User: The target is a FAS1-like dehydratase domain-containing protein from a Dehalococcoidia bacterium.

Target sequence: MSEKPIISDEFKDKTGVALELGVYEIEKGMLQKFARAIDDPNPLWETIAPPIFIVTIGGEQFGEKLITPMFQDGLLHGSTELEFFQPVRPGDKITVTGKIASIRERSRMAFVTFEISYTNQKHELVARCQQTMIAYHTEKAKND

Starting nanobody, numbered sequentially along the chain: EVQLVESGGGLVQAGGSLRLSCVASGITLGLRAMAWYRQPPGNERDWVATIADDKTVYADSVKGRFTVSRDNAKNTLYLQMNSLEPEDTATYYCWDFENDIWGQGTLVTVSS

Backbone model:
């Protein structure tokens, strides 16, 4: 037995299983706050969310339900890829769903890709995010 | 075609320093997750360090002595190894996470 796994079998067994992270109603105030934070006063943002806005919703539940339970010694952000399919407007109700898309382990490193899907009240996919996180053990197991 | 080529290995006395290079072709390093691994003689390949985005992390056995960096103009990943110890003797490999590709390795021998 040379090394303990970074990612427990419980999480490996959940690969591909979708978990609802929350349902969020998009409010005009949210968009105004976001536009101010990125210093973009385009009046279009009063009626349509800037595409990147979508990644600001559901993050706390994503962290709590998917990231934190897998964390061991440390965690790195590896990459984020975003696809946008539909505009998002005030009044939309966005269901955020997350799943583990893949897990790849290399010695004391694990690379976990999550897929986060954003679906509106009409059941249309409005955006999809793939986020890869890197988990690691800094200390080699000596007596494992 | 993605290739990684390590170099800079050699014989060094304990306490010495070496800098390893990993030149990438077929990809642009940028902010990609890249790692250094090493394989001591007769043992399994073991993790040394990772660079991802703007952050570096190290195995405890090398922390404070080894530094990973990259030069995107030269498309090259570096491993600066200081205060070398005999137990650092190994073949060192760079690894590209996204393509799951290894270089050929470069041998580092640390004599006492």
């Amino acid at each position: 037995m040379s090394e303990k796994p970074i990612i427990s079998d419980e999480f490996k067994d959940k690969t591909g299983v979708a978990l609802e992270l929350g349902v969020y109603e998009i409010e005009k105030g949210m968009l105004q706050k976001f536009a101010r934070a990125i210093d973009d006063p385009n009046p279009l943002w009063e009626t349509i969310a800037p595409p990147i806005f979508i990644v600001t919703i559901g993050g706390e539940q994503f962290g709590e339900k998917l990231i934190t339970p897998m964390f061991q010694d440390g965690l790195l952000h590896g990459s984020t890829e975003l696809e946008f399919f539909q505009p998002v407007r005030p009044g939309d109700k966005i269901t955020v769903t997350g799943k583990i898309a893949s897990i790849r382990e290399r010695s004391r490193m694990a690379f976990v890709t999550f897929e986060i899907s954003y679906t509106n009240q009409k059941h249309e996919l409005v955006a999809r995010c793939q986020q890869t996180m890197i988990a690691y053990h800094t200390e080699k197991a000596k007596n494992d | 075609e993605v290739q990684l080529v390590e170099s800079g290995g050699g014989l060094v006395q304990a306490g010495g320093s070496l800098r390893l290079s990993c030149v990438a072709s077929g990809i642009t390093l940028g902010l990609r997750a890249m790692a250094w691994y090493r394989q001591p003689p007769g043992n399994e390949r073991d993790w040394v360090a990772t660079i991802a985005d703007d952050k570096t992390v190290y195995a405890d056995s090398v922390k404070g002595r080894f530094t990973v960096s990259r030069d995107n103009a030269k498309n090259t990943l570096y491993l600066q190894m200081n205060s070398l110890e005999p137990e650092d003797t190994a073949t060192y490999y760079c690894w590209d996470f996204e393509n799951d590709i290894w270089g050929q390795g470069t041998l580092v021998t640390v004599s006492s």

Model: Every structure and effect on binding here is a computational prediction, not a measurement.

User: Does F97V with E98Y, both in the binder's CDR3, favour binding or disfavour it?

Model: The pair is predicted to disfavour it. In the starting design, F97 rests against the target's F111 and T132, and its backbone hydrogen-bonds to R104, while E98 sits near the target's similarly charged E81. The mutant cannot be placed reliably, so neither substitution can be singled out. The starting design remains the current lead.

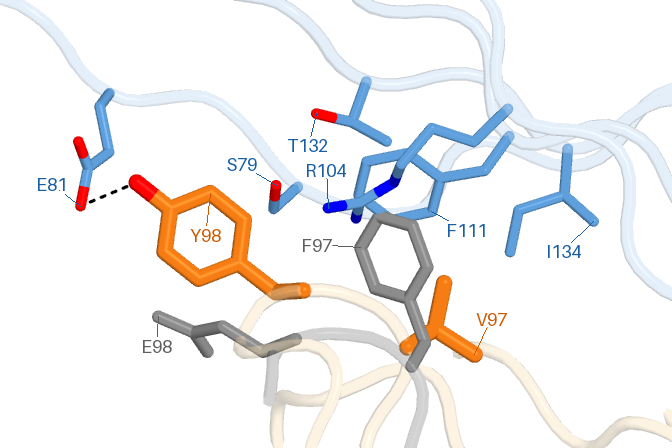
F97V and E98Y near the target's E81, R104 and F111, with old side chains in gray, new ones in orange and target residues in blue. The close-ups each come from a single predicted structure, whose polar contacts are dashed; the text goes by what most predictions agree on, which may be fewer bonds.

User: Consider A52P with K55D, in CDR2. Does it raise, lower or preserve binding?

Model: It sharply lowers predicted binding. In the current lead, A52 grazes the target's L76, H77 and I134, and K55 lies against L76. The mutant has no dependable binding mode. Proline may distort the loop, or aspartate may lack the long carbon chain that lets lysine cover a leucine.

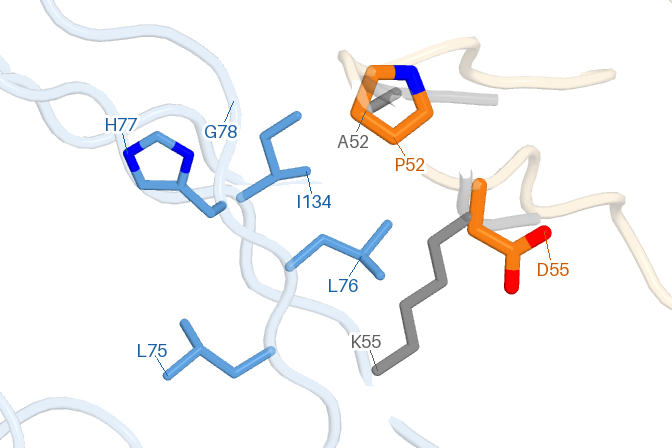
A52P and K55D beside the target's L76, H77 and I134.

User: In the model, does A33P in CDR1 tighten or loosen the complex?

Model: Neither; the modelled complex is about as stable. Alanine only skims the target's I134, whereas the proline ring settles against both I134 and G78. The binder's T50 loses touch with the target's L76, however, which may cancel the gain. The current lead stays.

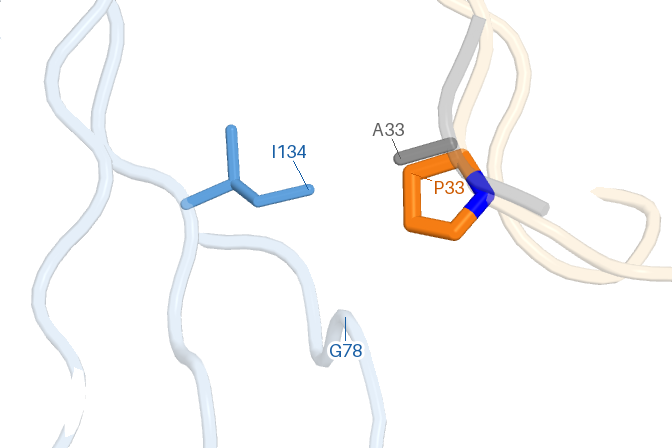
A33P with the target's G78 and I134.

User: Is the mutant with T50I in CDR2 and E98Q in CDR3 a stronger binder?

Model: Yes, it is predicted to be stronger, and it becomes the current lead. Isoleucine keeps threonine's contacts with the target's L76 and M109 and adds Y136, putting a fully nonpolar side chain on a hydrophobic patch. Glutamine removes a negative charge beside the target's E81 and hydrogen-bonds to it instead. Elsewhere, the binder's F97 gains contact with the target's M109, while its D46 loses a salt bridge to K140. Both substitutions make chemical sense, but their shares cannot be separated.

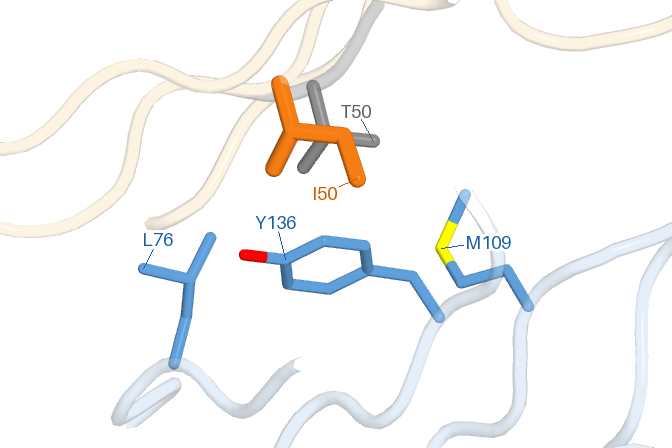
T50I among the target's L76, M109 and Y136.

User: Does V57H in CDR2, with D100S in CDR3, favour binding or disfavour it?

Model: The prediction strongly disfavours it. The binder's V57 nestles against the target's L76 and Y136, and its D100 lies along R104 and forms a salt bridge with R106. No trustworthy complex emerges for the mutant. A larger, polar ring on the hydrophobic patch could be responsible, as could the lost charge.

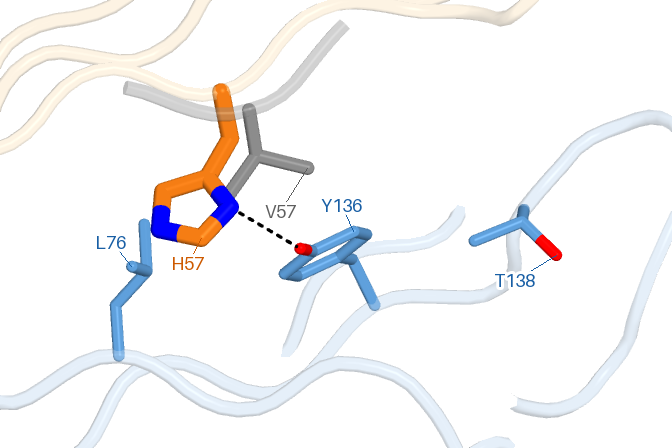
V57H near the target's L76, Y136 and T138.

User: Consider A59H, in CDR2. What happens to binding?

Model: Predicted binding drops steeply. The alanine makes only glancing contact with the target's R108 and T138, and with histidine the model finds no convincing placement for the binder. The rigid ring may not fit beside these loops, though that is an inference.

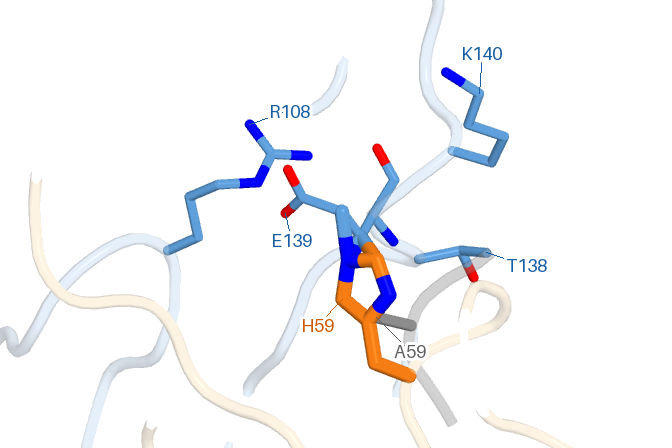
A59H beside the target's R108, T138 and E139.

User: Do I50K and V57I, both in CDR2, tighten or loosen the modelled complex?

Model: They loosen it greatly in the model. The binder's I50 and V57 both meet the target's L76 and Y136, with I50 also touching M109. The mutant's position is too uncertain to read new contacts. Burying a lysine charge among these residues seems the likelier problem, but the extra bulk at 57 may also matter.

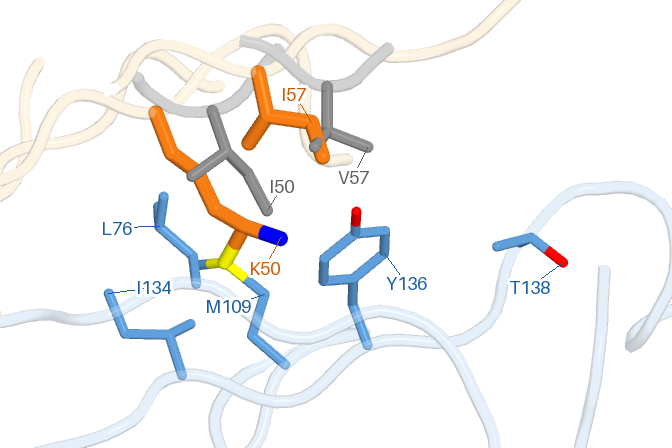
I50K and V57I by the target's L76, M109 and Y136.

User: Is the V57T and F97H mutant a stronger binder?

Model: No, it is predicted to be weaker. Threonine at 57 keeps the target's Y136 but loses L76. Histidine at 97 keeps F111 but gives up M109, I134 and the backbone hydrogen bond to R104. Both substitutions bring polar groups to largely nonpolar surfaces, which plausibly explains the thinner contact.

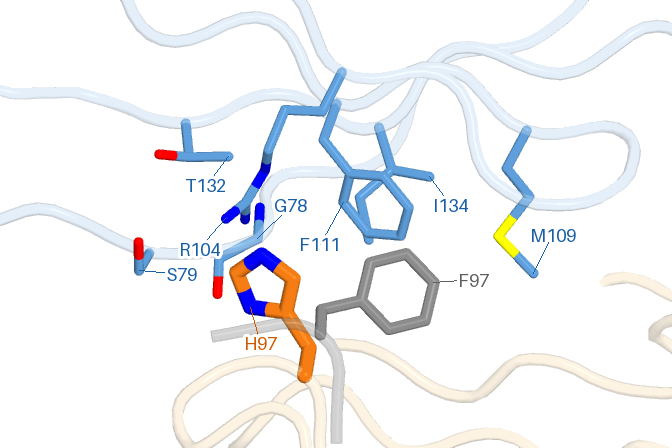
F97H near the target's R104, M109, F111 and I134.

User: Does A59Q favour binding or disfavour it?

Model: Neither, the prediction suggests. Glutamine reaches further than alanine, lying against the target's T138 and E139 and hydrogen-bonding to the E139 backbone. Meanwhile, the binder's D60 loses a hydrogen bond and close contact with T138, so this looks like a trade. A flexible side chain apparently fits where histidine does not. The current lead is unchanged.

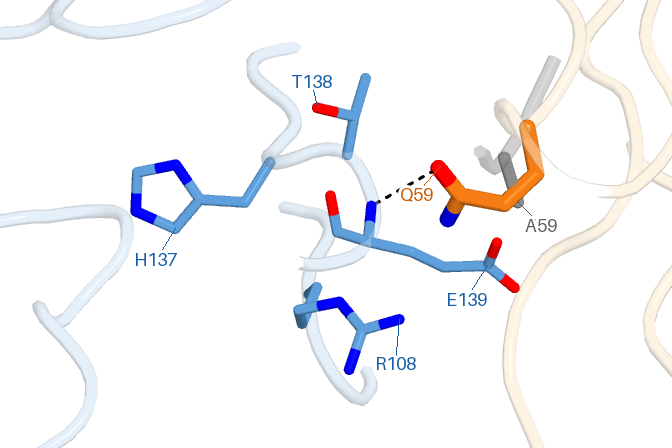
A59Q with the target's R108, T138 and E139.

User: Consider F97I on its own. Does it raise, lower or preserve binding?

Model: It lowers predicted binding a great deal. In the current lead, F97 covers the target's M109, F111 and I134 and has its backbone bond to R104. The isoleucine mutant yields no reliable arrangement. Being hydrophobic is evidently not enough here; shape may matter, but the contacts cannot show how.

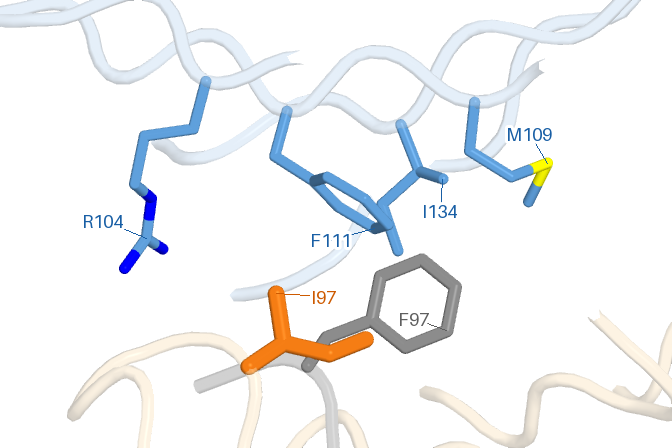
F97I near the target's R104, M109, F111 and I134.

User: In the model, does F97N with Q98R tighten or loosen the complex?

Model: It loosens the modelled complex. Arginine at 98 replaces the hydrogen bond to the target's E81 with a salt bridge. Asparagine at 97 keeps F111 and adds hydrogen bonding to R104, but loses M109 and I134. The new polar contacts seem not to repay the lost hydrophobic cover, though arginine's own effect is unknown.

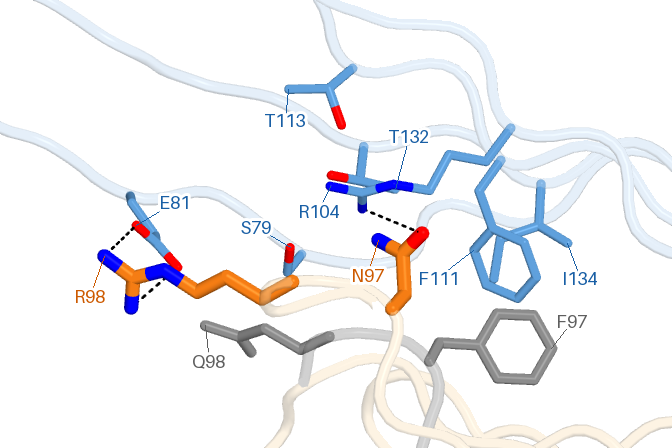
F97N and Q98R with the target's E81, R104 and F111.

User: Is the mutant with A52L and D53Y, in CDR2, a stronger binder?

Model: No, it is expected to be far weaker. The binder's A52 brushes the target's L76 and H77, and its D53 hydrogen-bonds to H77. The mutant does not settle into a credible complex. Two bulkier neighbours may crowd this target strand, and the aspartate's hydrogen bond may be missed.

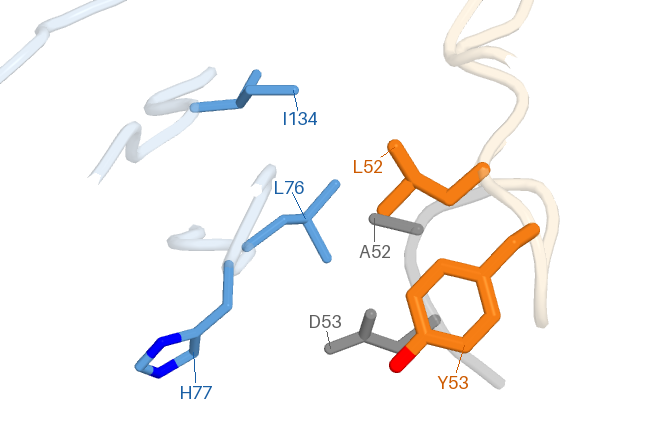
A52L and D53Y beside the target's L76, H77 and I134.

User: Does D53N, with W95M in CDR3, favour binding or disfavour it?

Model: The pair is predicted to favour it and becomes the current lead. Aspartate at 53 hydrogen-bonds to the target's H77, whereas asparagine bonds to the backbone of both H77 and G78. An amide can donate as well as accept hydrogen bonds, which suits a strand's backbone. At 95, tryptophan's contacts with the target's R106 and M109 shrink to a light touch on R106. The binder's I50 also shifts from the target's Y136 to I134. Asparagine offers the more visible explanation, but neither substitution is isolated.

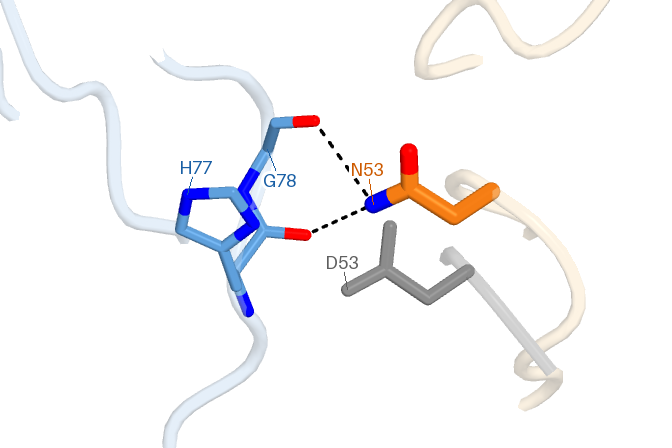
D53N with the target's H77 and G78.

User: Consider I50M with D100W. Does it raise, lower or preserve binding?

Model: It roughly preserves predicted binding. Methionine at 50 keeps the target's I134 and swaps L76 for Y136. Tryptophan at 100 gives up salt bridges to R104 and R106, but spreads across those arginines and E105, M109 and F111, with a backbone hydrogen bond to R106. The binder's F97 loses its backbone bond to R104. Broad contact may be standing in for charge pairing. The current lead is kept.

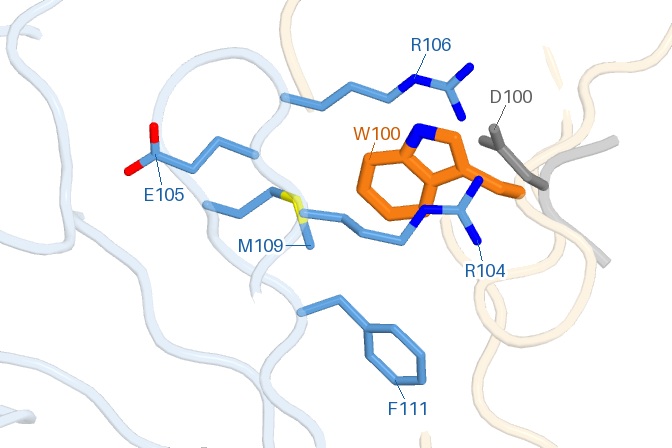
D100W against the target's R104, E105, R106, M109 and F111.

User: Does F97V alone tighten or loosen the modelled complex?

Model: It tightens the modelled complex, and this mutant becomes the current lead. Valine retains phenylalanine's contacts with the target's M109, F111 and I134, and the backbone bond to R104. Its neighbours gain: the binder's M95 meets M109, and its Q98 touches F111 and makes a backbone hydrogen bond to R104. A smaller side chain may let CDR3 sit closer, although the contacts do not explain why isoleucine fares so differently. The earlier loss with F97V could reflect the accompanying E98Y or the different background.

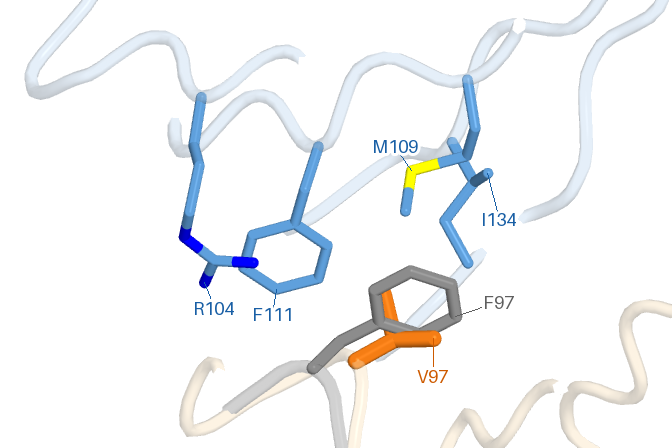
F97V among the target's R104, M109, F111 and I134.

User: Is the mutant with Y58L in CDR2 and N99Q in CDR3 a stronger binder?

Model: No, it is predicted to bind about as well. Before and after, binder position 58 only skims the target's T138, and 99 only skims R104. The binder's Y37 gains contact with the target's M109, while its D100 loses the salt bridge to R104. The substituted side chains seem peripheral, and the current lead stays.

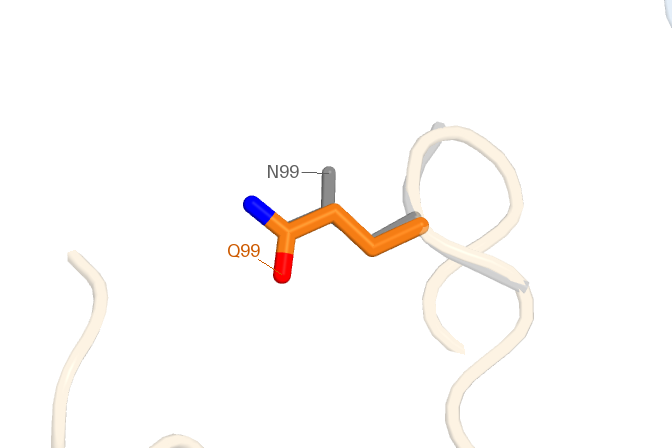
N99Q, with no target residue close enough to be drawn.

User: Does M95Q with D100E favour binding or disfavour it?

Model: It is predicted to disfavour it heavily. Methionine at 95 rests on the target's M109, whereas glutamine finds no lasting contact. Glutamate at 100 keeps the salt bridges to R104 and R106 but no longer lies snugly along R104. The binder's Y37, W47 and I50 also lose contacts with the target's R106, Y136 and I134, respectively, though W47 gains M109. Preserved charge pairing appears insufficient when the surrounding fit loosens.

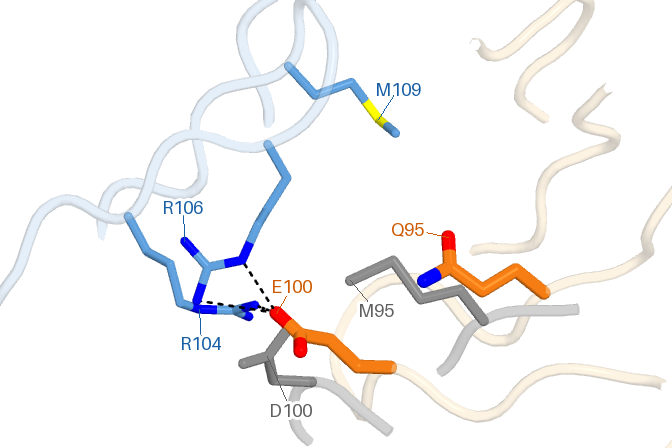
M95Q and D100E near the target's R104, R106 and M109.

User: Which design is best overall?

Model: The current lead, carrying T50I, D53N, W95M, F97V and E98Q. It is predicted to bind far better than the starting design, with moderate confidence in the modelled interface.

Its sequence: EVQLVESGGGLVQAGGSLRLSCVASGITLGLRAMAWYRQPPGNERDWVAIIANDKTVYADSVKGRFTVSRDNAKNTLYLQMNSLEPEDTATYYCMDVQNDIWGQGTLVTVSS

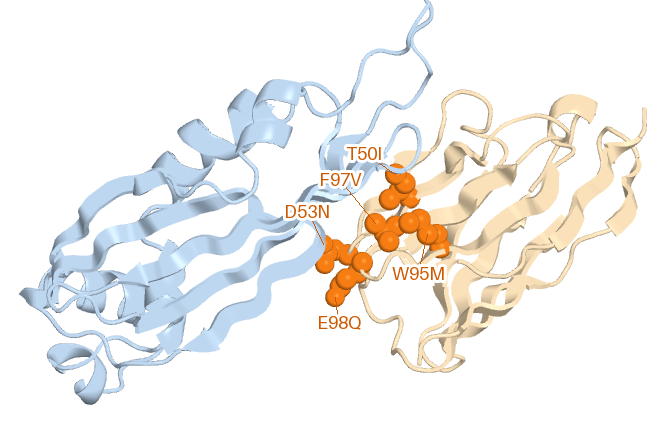
The final complex, with the target in pale blue, the binder in pale orange and side chains that differ from the start as orange spheres.

User: What does this target want from a binder?

Model: The predictions favour well-fitted nonpolar cover of the target's L76, M109, F111, I134 and Y136, supplied by the binder's I50, V57, M95 and V97. Position 97 has the clearest evidence: valine beats phenylalanine, while isoleucine does much worse.

Around that patch, they favour amides at binder positions 53 and 98, facing the target's H77–G78 backbone and the region by E81, though each arrives with another substitution. The binder's D100 pairs with the target's R104 and R106, and tryptophan is tolerated there alongside I50M. The binder's framework contributes too, with Y37, D46 and W47 holding the target's R106–R108 stretch and D60 holding T138.

The predictions argue against histidine at binder position 59. From paired substitutions, and so less certainly, they also discourage charged or more polar replacements at 50, 57, 95 and 97, and added bulk at 52 and 53. Extra contacts alone, as with A33P and A59Q, need not improve predicted binding.